A phenylalanine on a helix, with three antibody side chains gathered against it, is the landmark of this site on the Cyclic-phosphate processing Receiver domain-containing protein from Campylobacterales. All structures and binding effects here come from computation, not experiment.

Target: MRCMEWKLYLDDIRTPKDPTFVISRTVKDAQNLILTCGVPMFISFDHDLGMDNTLKVHPSGYDFAKWLVEMDMDGIISIPKNFTFIVHSANPVGAENIRIYLHTYMEFKYNEVKAQ

Starting antibody Fv: VH: DVQLQESGPSLVKPSQTLSLTCSVTGDFGKRRSLSWIRKFPGNRLEYMGYVFHDGRAYYNPSLKSRISITRDTSKNQYYLDLNSVTTEDTATYYCANARLHYWGQGTLVTVSA VL: DIVLTQSPATLSVTPGNSVSLSCRASQSFIYFIHWYQQKSHESPRLLIKYGSTLQSGIPSRFSGSGSGTDFTLSINSVETEDFGMYFCQQRFFFLSTFGGGTKLEIK

Structure prediction before any mutation:
């Protein structure tokens, strides 16, 4: 199944000004979209995505970043070479974790190929 | 459900090439990566390397000159070749997915004259 | 290169007592610790990923903790089925290193 090129905004509350974003309110919803339509060309991450009814913290944007990498490693999804992202979270530790993890992975994946 | 199964000889002579096959059933999907791990008699685990779904491979530097990991996507099979073996290569060999949560049952390979 | 040091090499415990197994990494940057159990004649089984995330089907008496370079696997009230080898693993994507293991045995 193929979908058009798309952009994802992950945030439990906020809505971006750019109306071309597809919005996901939870990590699970974002995961389902990606499994159906492929990896978007661009993601804007929040880190803190609220709590469930049992006062447990919902999976974070960092958990989602880890999931993206794990699924790409297993070959279930394919993160495109021109994939880019930003982190719009006010959580400085969470935002830095997402940035370092994804930037390091993309360098590992595509710089190893180009270093041939 | 996913299953991984190692196969190959259980005895290899020194200086020969150890060749093993990992057969995958239950289909991971079309684009899978696979790792090889071995366990020595002293219960030490060594990550040997992987092959990525596009055919690229990474090898543990300690093995780089002797190891080859390849795949045949049409057969859902992955291969380990280890050249110039010695008795120190006696181990149980496992294949596993890249995340190392699906493991084969392992195959003991003894290197002996 | 990452070096993982597990201690003790062997840990003898009477069932019902609690234990802690140590894993020390030589580096801490963006590497994650995962814990595996391997019983005799079985394949390794993933217990804990990312330091503390208990895997489905693993009893709640297992827990993982730690940060930086020092990590711990804890087993509350050890049961006879828990005896065997325990390995920590640190991964940098596909690059994986295992610790030397801790043998948990009855005594």
């Amino acid at each position: 199944m193929r979908c058009m090129e798309w952009k994802l905004y992950l945030d439990d509350i906020r809505t971006p000004k750019d109306p071309t974003f597809v919005i996901s309110r939870t990590v699970k919803d974002a995961q389902n979209l990606i499994l159906t339509c492929g990896v978007p060309m661009f993601i804007s991450f929040d880190h803190d995505l609220g709590m469930d009814n049992t006062l447990k913290v919902h999976p974070s944007g960092y958990d989602f970043a880890k999931w993206l990498v794990e699924m790409d490693m297993d070959g279930i999804i394919s993160i495109p070479k021109n994939f880019t992202f930003i982190v719009h979270s006010a959580n400085p530790v969470g935002a830095e974790n997402i940035r370092i993890y994804l930037h390091t992975y993309m360098e590992f994946k595509y710089n190893e190929v180009k270093a041939q | 459900d996913v299953q991984l199964q190692e196969s190959g000889p259980s005895l290899v002579k020194p200086s020969q090439t150890l060749s093993l096959t990992c057969s995958v059933t239950g289909d991971f999907g079309k684009r899978r990566s696979l790792s090889w791990i071995r366990k020595f008699p002293g219960n030490r685990l060594e990550y040997m390397g992987y092959v990525f779904h596009d055919g690229r491979a990474y090898y543990n530097p300690s093995l780089k000159s002797r190891i080859s990991i390849t795949r045949d996507t049409s057969k859902n099979q992955y291969y380990l070749d280890l050249n110039s073996v010695t008795t120190e290569d006696t181990a149980t060999y496992y294949c596993a997915n890249a995340r190392l949560h699906y493991w084969g049952q392992g195959t003991l390979v003894t290197v002996s004259a | 290169d990452i070096v993982l040091t597990q201690s003790p090499a062997t840990l003898s415990v009477t069932p019902g007592n609690s234990v802690s197994l140590s894993c020390r990494a030589s580096q801490s940057f963006i590497y994650f610790i995962h814990w595996y159990q391997q019983k005799s004649h079985e394949s390794p089984r993933l217990l804990i990923k990312y330091g503390s995330t208990l895997q489905s089907g693993i009893p709640s008496r297992f827990s993982g903790s730690g940060s930086g370079t020092d990590f711990t696997l804890s087993i509350n009230s050890v049961e006879t089925e828990d005896f065997g080898m325990y390995f920590c693993q640190q991964r940098f994507f596909f690059l994986s290193t295992f610790g030397g293991g801790t043998k948990l045995e009855i005594k």

Binder residues carry HC (heavy chain) or LC (light chain), and unprefixed residues, such as that landmark, Phe108, are the target's. Numbering is sequential along each chain. Each trial is built on and compared with the reference, the best design so far.

Problem 1. Is HC Arg32Trp/HC Arg56Glu predicted to leave binding intact? HC Arg32 grazes Asp74, and HC Arg56 rests on Val113.

Solution. Yes, essentially untouched. The tryptophan lies against Ile76, the glutamate finds no steady partner, and HC Arg99 adds a backbone hydrogen bond to Asp74. Gains and losses may cancel, and the reference stays.

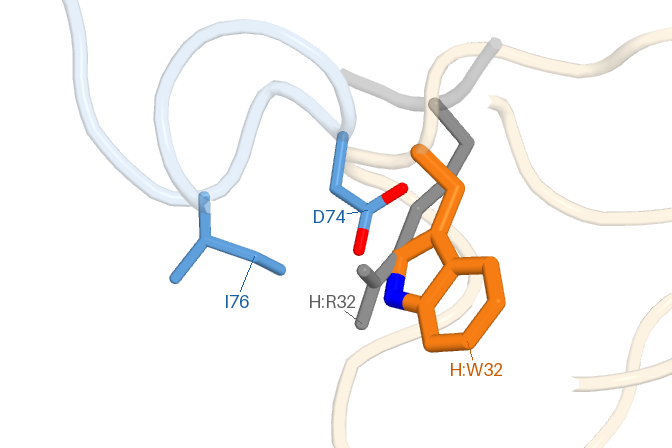
HC Arg32Trp near Asp74 and Ile76, with old side chains gray, new ones orange and target residues blue. The close-ups each come from a single predicted structure, whose polar contacts are dashed; the text goes by what most predictions agree on, which may be fewer bonds.

Problem 2. What is the predicted verdict on HC Arg31Lys/HC Phe52Ile/LC Phe29Met? HC Arg31 skims Asp74, Gly75, Ile76 and Ser78, HC Phe52 brushes Asp72, Met73 and Lys109, and LC Phe29 has no steady contact.

Solution. Detrimental, and the variant is dropped. It cannot be placed reliably on the target, so contacts cannot identify the cause.

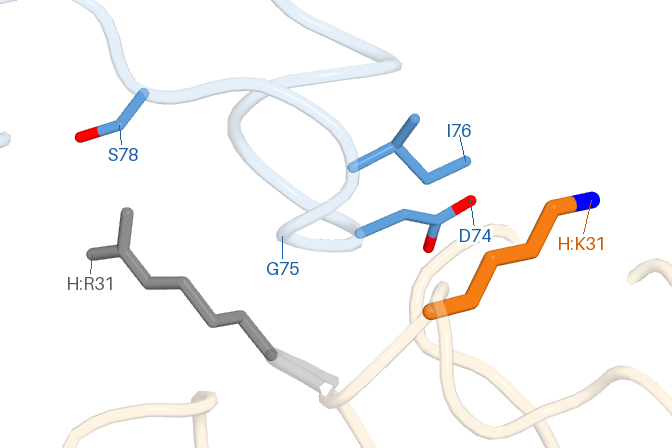
HC Arg31Lys, overlaid on the earlier pose, with Asp74, Gly75, Ile76 and Ser78.

Problem 3. If you tried HC Ser33Pro, what binding outcome would you anticipate? This CDR-H1 serine hydrogen-bonds to the Met73 backbone.

Solution. Essentially no predicted change, so the serine stays. Proline cannot make that bond but sits against Asp74, while HC Arg32 settles on Gly75. Close packing apparently compensates.

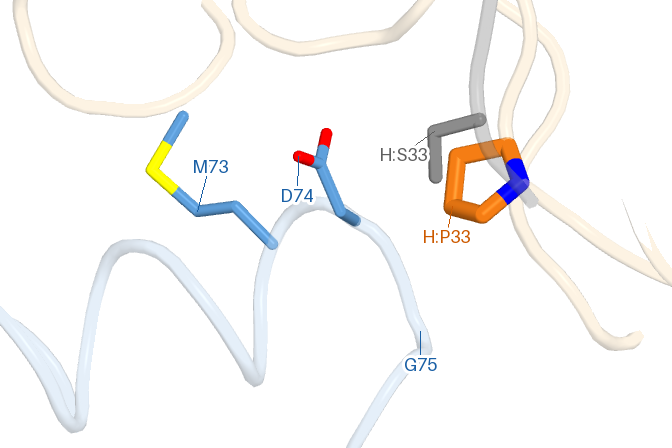
HC Ser33Pro with Met73, Asp74 and Gly75.

Problem 4. Should I expect LC Phe32His/LC Arg91Leu to leave binding intact, or change it? LC Phe32 lies against Tyr62 and Tyr101, and LC Arg91 just reaches Met73.

Solution. Leave it intact, by prediction, and the reference stands. The more polar histidine only skims Tyr62, Lys66 and Tyr101, and the leucine grazes Met73. A new contact between LC Phe94 and Tyr105 may offset the lost aromatic packing.

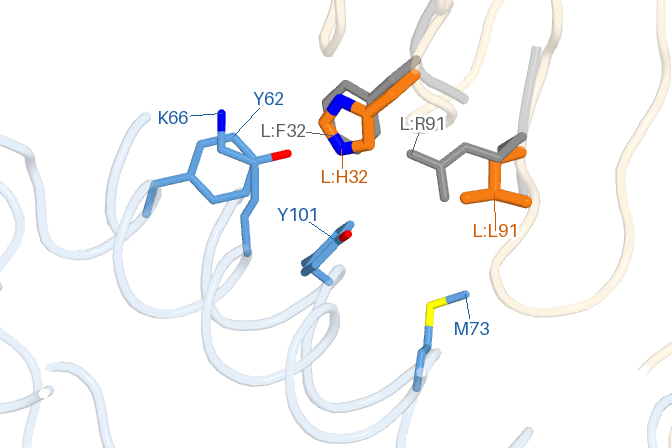
LC Phe32His/LC Arg91Leu with Tyr62, Lys66, Met73 and Tyr101.

Problem 5. Does HC Gly29Phe/LC Phe94Gly retain less predicted affinity than the reference? HC Gly29 has no steady partner, while LC Phe94, in CDR-L3, presses on Met73 and Phe108.

Solution. No, it retains about the same and is set aside. The new phenylalanine brushes Gly75, and the glycine hardly reaches Met73 or Phe108. LC Leu95 also leaves Phe108, but HC Tyr50 and HC Tyr58 move in, suggesting that either chain can cover this ring.

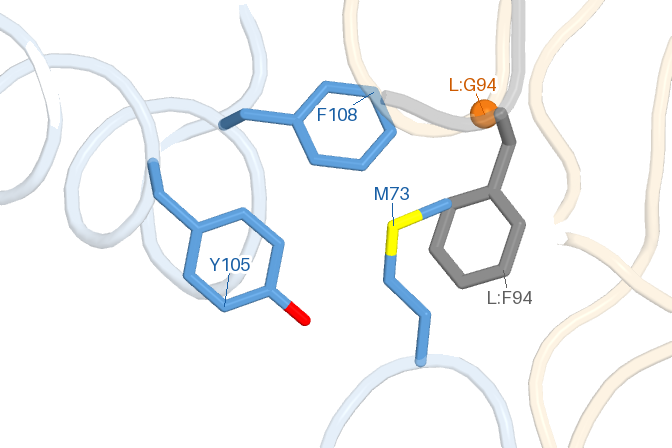
LC Phe94Gly with Met73, Tyr105 and Phe108.

Problem 6. If HC Ala98Leu/LC Phe93Ser were made, would it be expected to lose grip? HC Ala98 touches Met73, and LC Phe93 nestles among Val69, Met73, Tyr101, Thr104, Tyr105 and Phe108.

Solution. No, its predicted grip stays about the same, and neither substitution is kept. The leucine holds Met73, but the serine merely grazes Phe108, which LC Leu95 releases. HC Tyr50 gains Phe108 and HC Arg99 gains Met73, perhaps making up for the vacated hydrophobic patch.

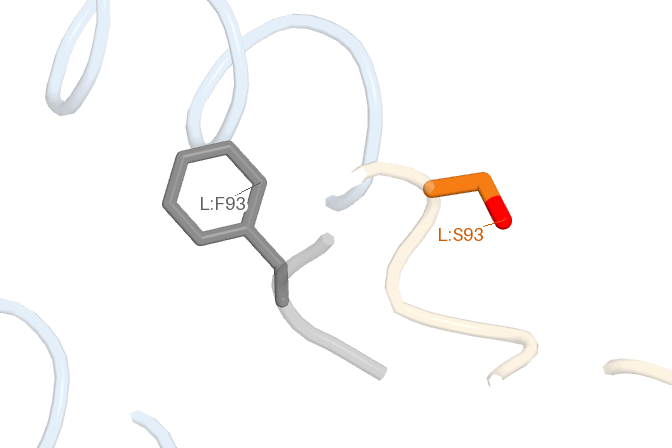
LC Phe93Ser, with the old binder overlaid on the new pose and no target residue near enough to draw.

Problem 7. Is LC Tyr50Phe predicted to leave binding intact? This CDR-L2 tyrosine leans on Lys66 and Glu70 and hydrogen-bonds to Glu70.

Solution. Yes, and it improves it, making this the new reference. Phenylalanine keeps both packing contacts without the hydrogen bond, while HC Arg56 slips off Val113. The hydroxyl plausibly cost more to strip of water than its bond repaid.

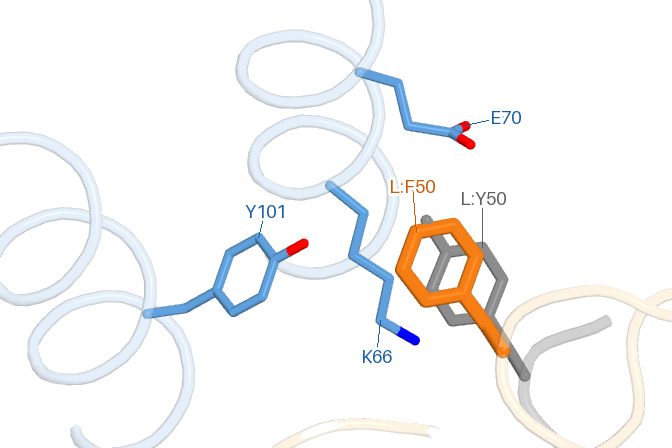
LC Tyr50Phe with Lys66, Glu70 and Tyr101.

Problem 8. What is the predicted verdict on HC Tyr58Trp/HC Tyr59Ser/HC Asn97Tyr? HC Tyr58 rests on Phe108, HC Tyr59 has no steady contact, and HC Asn97 touches and hydrogen-bonds to Asp74.

Solution. Detrimental, so the reference stays. The tryptophan only brushes Ala115, and neither other newcomer finds a partner. HC Ser33 loses its bond to Met73, and HC Phe52 and HC Arg56 let go of Lys109. Larger rings may unseat the heavy chain, though no single substitution can be blamed.

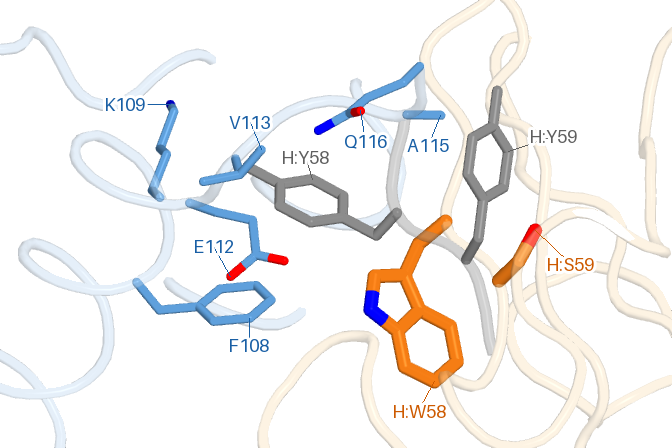
HC Tyr58Trp/HC Tyr59Ser with Phe108, Lys109, Glu112, Val113, Ala115 and Gln116.

Problem 9. If you tried HC Ser33Phe/LC Phe93Tyr/LC Leu95Ile, what would you anticipate? HC Ser33 bonds to the Met73 backbone, LC Phe93 contacts Val69, Tyr101, Thr104, Tyr105 and Phe108, and LC Leu95 touches Phe108.

Solution. A large predicted decline, and the variant is discarded. No dependable binding geometry emerges. A bulky ring at HC 33 could crowd the target backbone, or a hydroxyl at LC 93 could be buried unpaired, but both are conjecture.

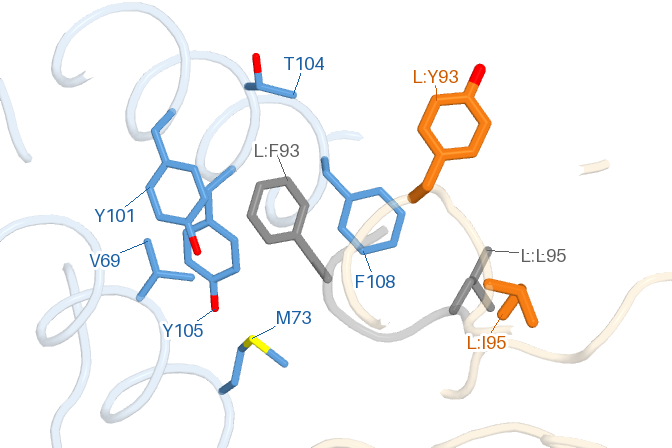
LC Phe93Tyr/LC Leu95Ile, overlaid on the earlier pose, with Val69, Met73, Tyr101, Thr104, Tyr105 and Phe108.

Problem 10. Should I expect LC Phe93Gln to leave binding intact, or change it? The ring it replaces spans Val69, Tyr101, Thr104, Tyr105 and Phe108.

Solution. Leave it intact, by prediction, with the reference unchanged. Glutamine only skims Thr104 and Phe108, and LC Phe92 loses Thr104. HC Phe52 gains Phe108, and HC Arg56 meets Lys109 despite their like charges. The binder seems able to shift its hold toward the heavy chain.

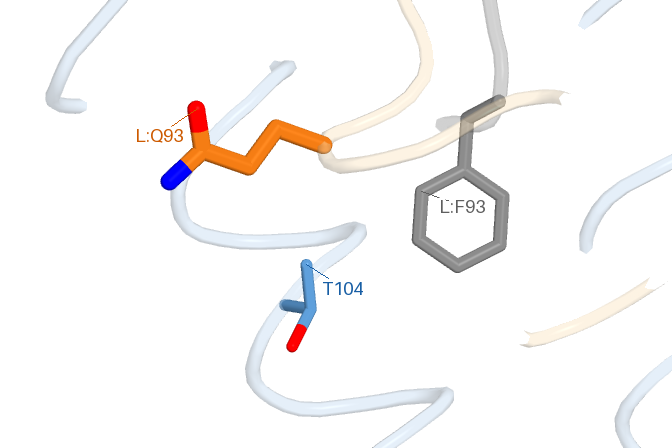
LC Phe93Gln near Thr104, with the old binder overlaid on the new pose.

Problem 11. Does HC Phe28Met/HC Arg56Tyr/LC Leu95Glu retain less predicted affinity than the reference? HC Phe28 has no steady contact, HC Arg56 hydrogen-bonds to the Lys109 backbone, and LC Leu95 touches Phe108.

Solution. No, it retains about the same and is not adopted. The tyrosine lies on Glu112 and Val113, while the methionine and glutamate find no partners. HC Arg31 gains Ile76 and a salt bridge to Asp74, and HC Arg32 bonds backbone to backbone with Asp74, possibly balancing the losses.

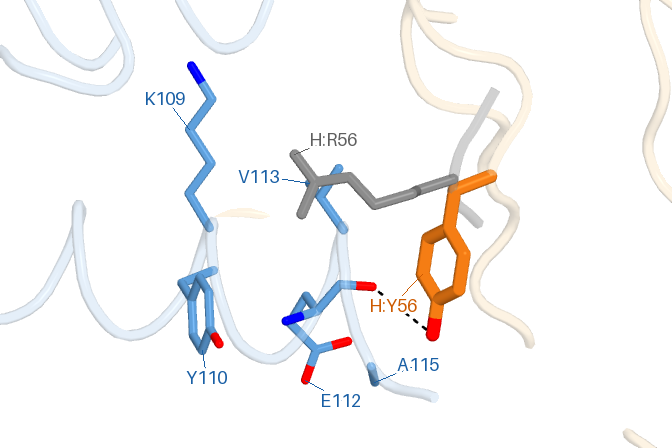
HC Arg56Tyr with Lys109, Tyr110, Glu112, Val113 and Ala115.

Problem 12. If HC Arg32Trp/LC Phe93Trp were made, would it be expected to lose grip? HC Arg32 grazes Asp74, and LC Phe93 occupies the patch between Val69 and Phe108.

Solution. No, its predicted grip stays about the same, as does the reference. Both tryptophans repeat their predecessors' contacts, so the extra bulk apparently adds little. HC Ser33 gains a backbone bond to Asp74 and LC Ile30 reaches Ile100, while LC Phe92 loses Thr104.

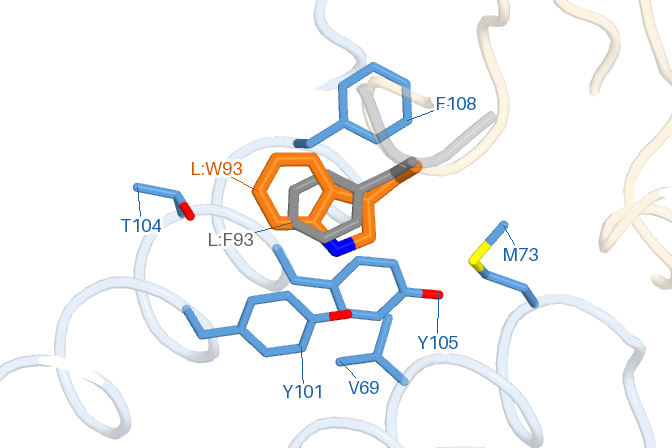
LC Phe93Trp with Val69, Met73, Tyr101, Thr104, Tyr105 and Phe108.

Problem 13. Is HC Arg99Thr/LC Phe94Gly predicted to leave binding intact? HC Arg99, in CDR-H3, lies against Glu70 and forms a salt bridge with Asp74. LC Phe94 contacts Met73, Tyr105 and Phe108.

Solution. Yes, and it improves it, so both substitutions enter the reference. Threonine still touches Glu70 and hydrogen-bonds to Asp74 through both side chain and backbone. The glycine hardly reaches Phe108, and HC Arg56 settles against Lys109. A short polar residue may hold the carboxylate more snugly than a flexible arginine, though neither substitution is tested alone.

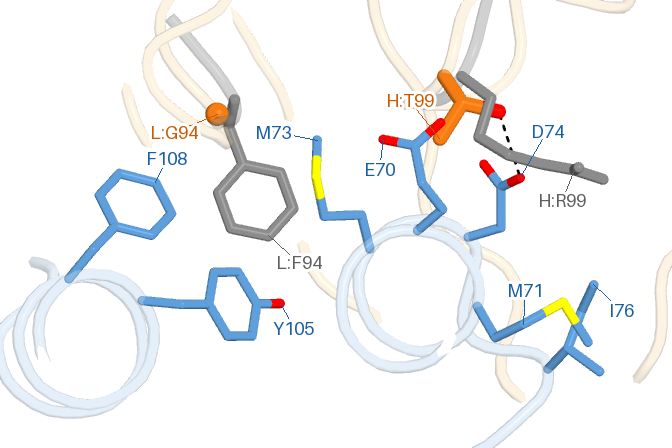
HC Arg99Thr/LC Phe94Gly with Glu70, Met71, Met73, Asp74, Ile76, Tyr105 and Phe108.

Problem 14. What is the predicted verdict on HC Ala98Met? The alanine touches Met73, and its backbone hydrogen-bonds to Asp74.

Solution. Neutral, so alanine stays. Methionine keeps both interactions and also leans on Asp74. HC Phe52 reaches Met73, and HC His53 and HC Arg56 bond to the backbones of Asp72 and Phe108, respectively. Why these additions bring no clear gain is unexplained.

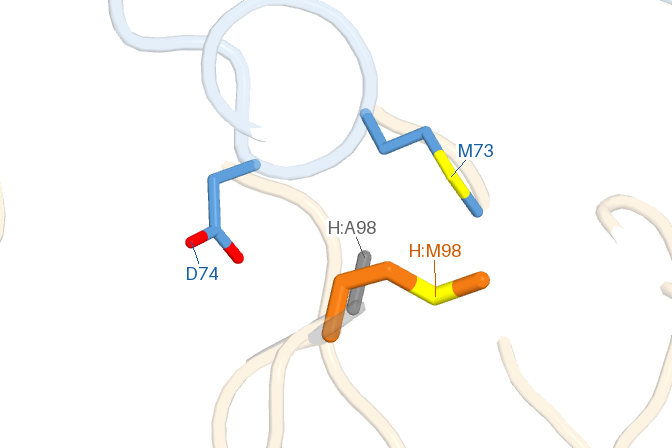
HC Ala98Met with Met73 and Asp74.

Problem 15. If you tried HC Ser33Pro/LC Tyr31Asp/LC Phe32Leu, what would you anticipate? HC Ser33 bonds to the backbones of Met73 and Asp74. In CDR-L1, LC Tyr31 has no steady partner, and LC Phe32 contacts Tyr62, Lys66 and Tyr101.

Solution. A predicted improvement, and all three join the reference. The aspartate hydrogen-bonds to Tyr62 and forms a salt bridge with Lys66, the leucine keeps Tyr101, and the proline sits against Asp74 and Gly75. HC Thr99 gains Met73, while HC Arg56 stops packing against Lys109. Proline alone was neutral in an earlier background, which hints at the LC pair, perhaps with the smaller leucine making room for the charge pairing.

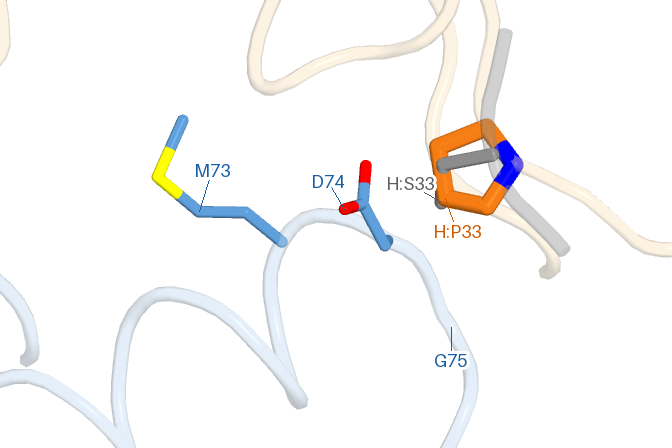
HC Ser33Pro with Met73, Asp74 and Gly75.

Problem 16. Should I expect HC Arg32Ser/HC Phe52Leu to leave binding intact, or change it? HC Arg32 rests on Ile76, and HC Phe52, in CDR-H2, on Phe108, Lys109 and Val113.

Solution. Change it, for the worse, by prediction, so the reference holds. The serine bonds to the Asp74 backbone, and the leucine contacts only Glu112. HC Pro33 loses Gly75, HC Arg56 its bond to Lys109, and HC Tyr58 its contact with Phe108. Weaker aromatic cover of Phe108 is a plausible cause, though not an isolated one.

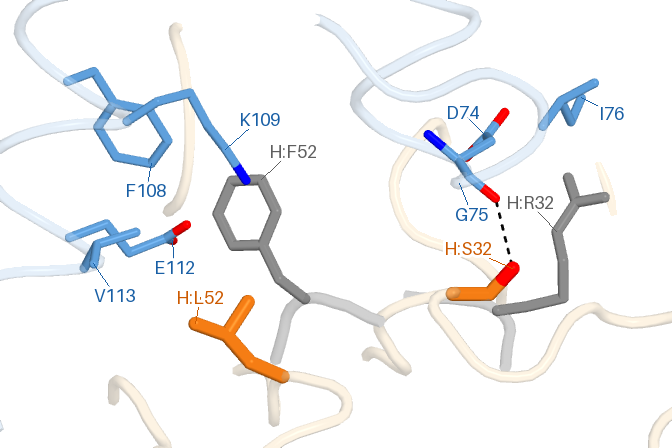
HC Arg32Ser/HC Phe52Leu with Asp74, Gly75, Ile76, Phe108, Lys109, Glu112 and Val113.

The best design overall comes from trial 15 and carries HC Ser33Pro/HC Arg99Thr/LC Tyr31Asp/LC Phe32Leu/LC Tyr50Phe/LC Phe94Gly. It is predicted to bind far better than the start, with a confidently modelled interface.

Final design: VH: DVQLQESGPSLVKPSQTLSLTCSVTGDFGKRRPLSWIRKFPGNRLEYMGYVFHDGRAYYNPSLKSRISITRDTSKNQYYLDLNSVTTEDTATYYCANATLHYWGQGTLVTVSA VL: DIVLTQSPATLSVTPGNSVSLSCRASQSFIDLIHWYQQKSHESPRLLIKFGSTLQSGIPSRFSGSGSGTDFTLSINSVETEDFGMYFCQQRFFGLSTFGGGTKLEIK

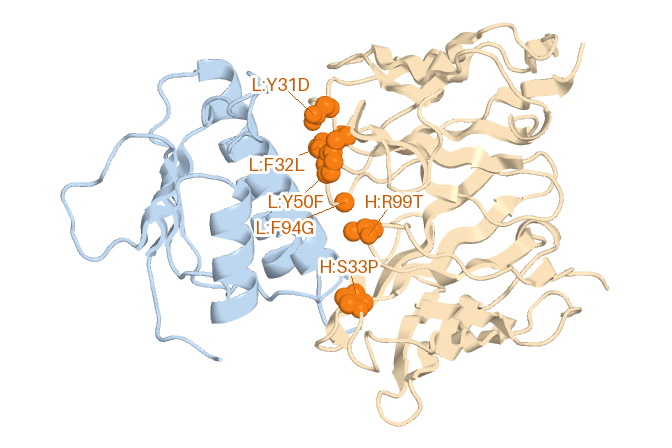
The final complex, with the target pale blue, the binder pale orange and side chains that differ from the start as orange spheres.

The predictions favor aromatic cover for Phe108, supplied by HC Tyr50, HC Phe52, HC Tyr58 and LC Phe93. The last also fills the patch around Val69, Tyr101 and Tyr105, yet proves replaceable, and LC 94 needs no ring. Around Met73 and Asp74, they favor compact residues: hydrogen-bond donors at HC 97 and HC 99, with proline or serine at HC 33. Near Lys66 and Tyr62, they favor aspartate at LC 31 beside leucine at LC 32. LC 50 does better as a ring without a hydroxyl, with Glu70 finding salt bridges to LC Lys49 and LC Arg91.

They argue against large rings at HC 33 or HC 97 and against replacing HC Phe52 with an aliphatic residue, although each warning rests on combined substitutions. Extra bulk at HC 98 or LC 93 brings no predicted gain.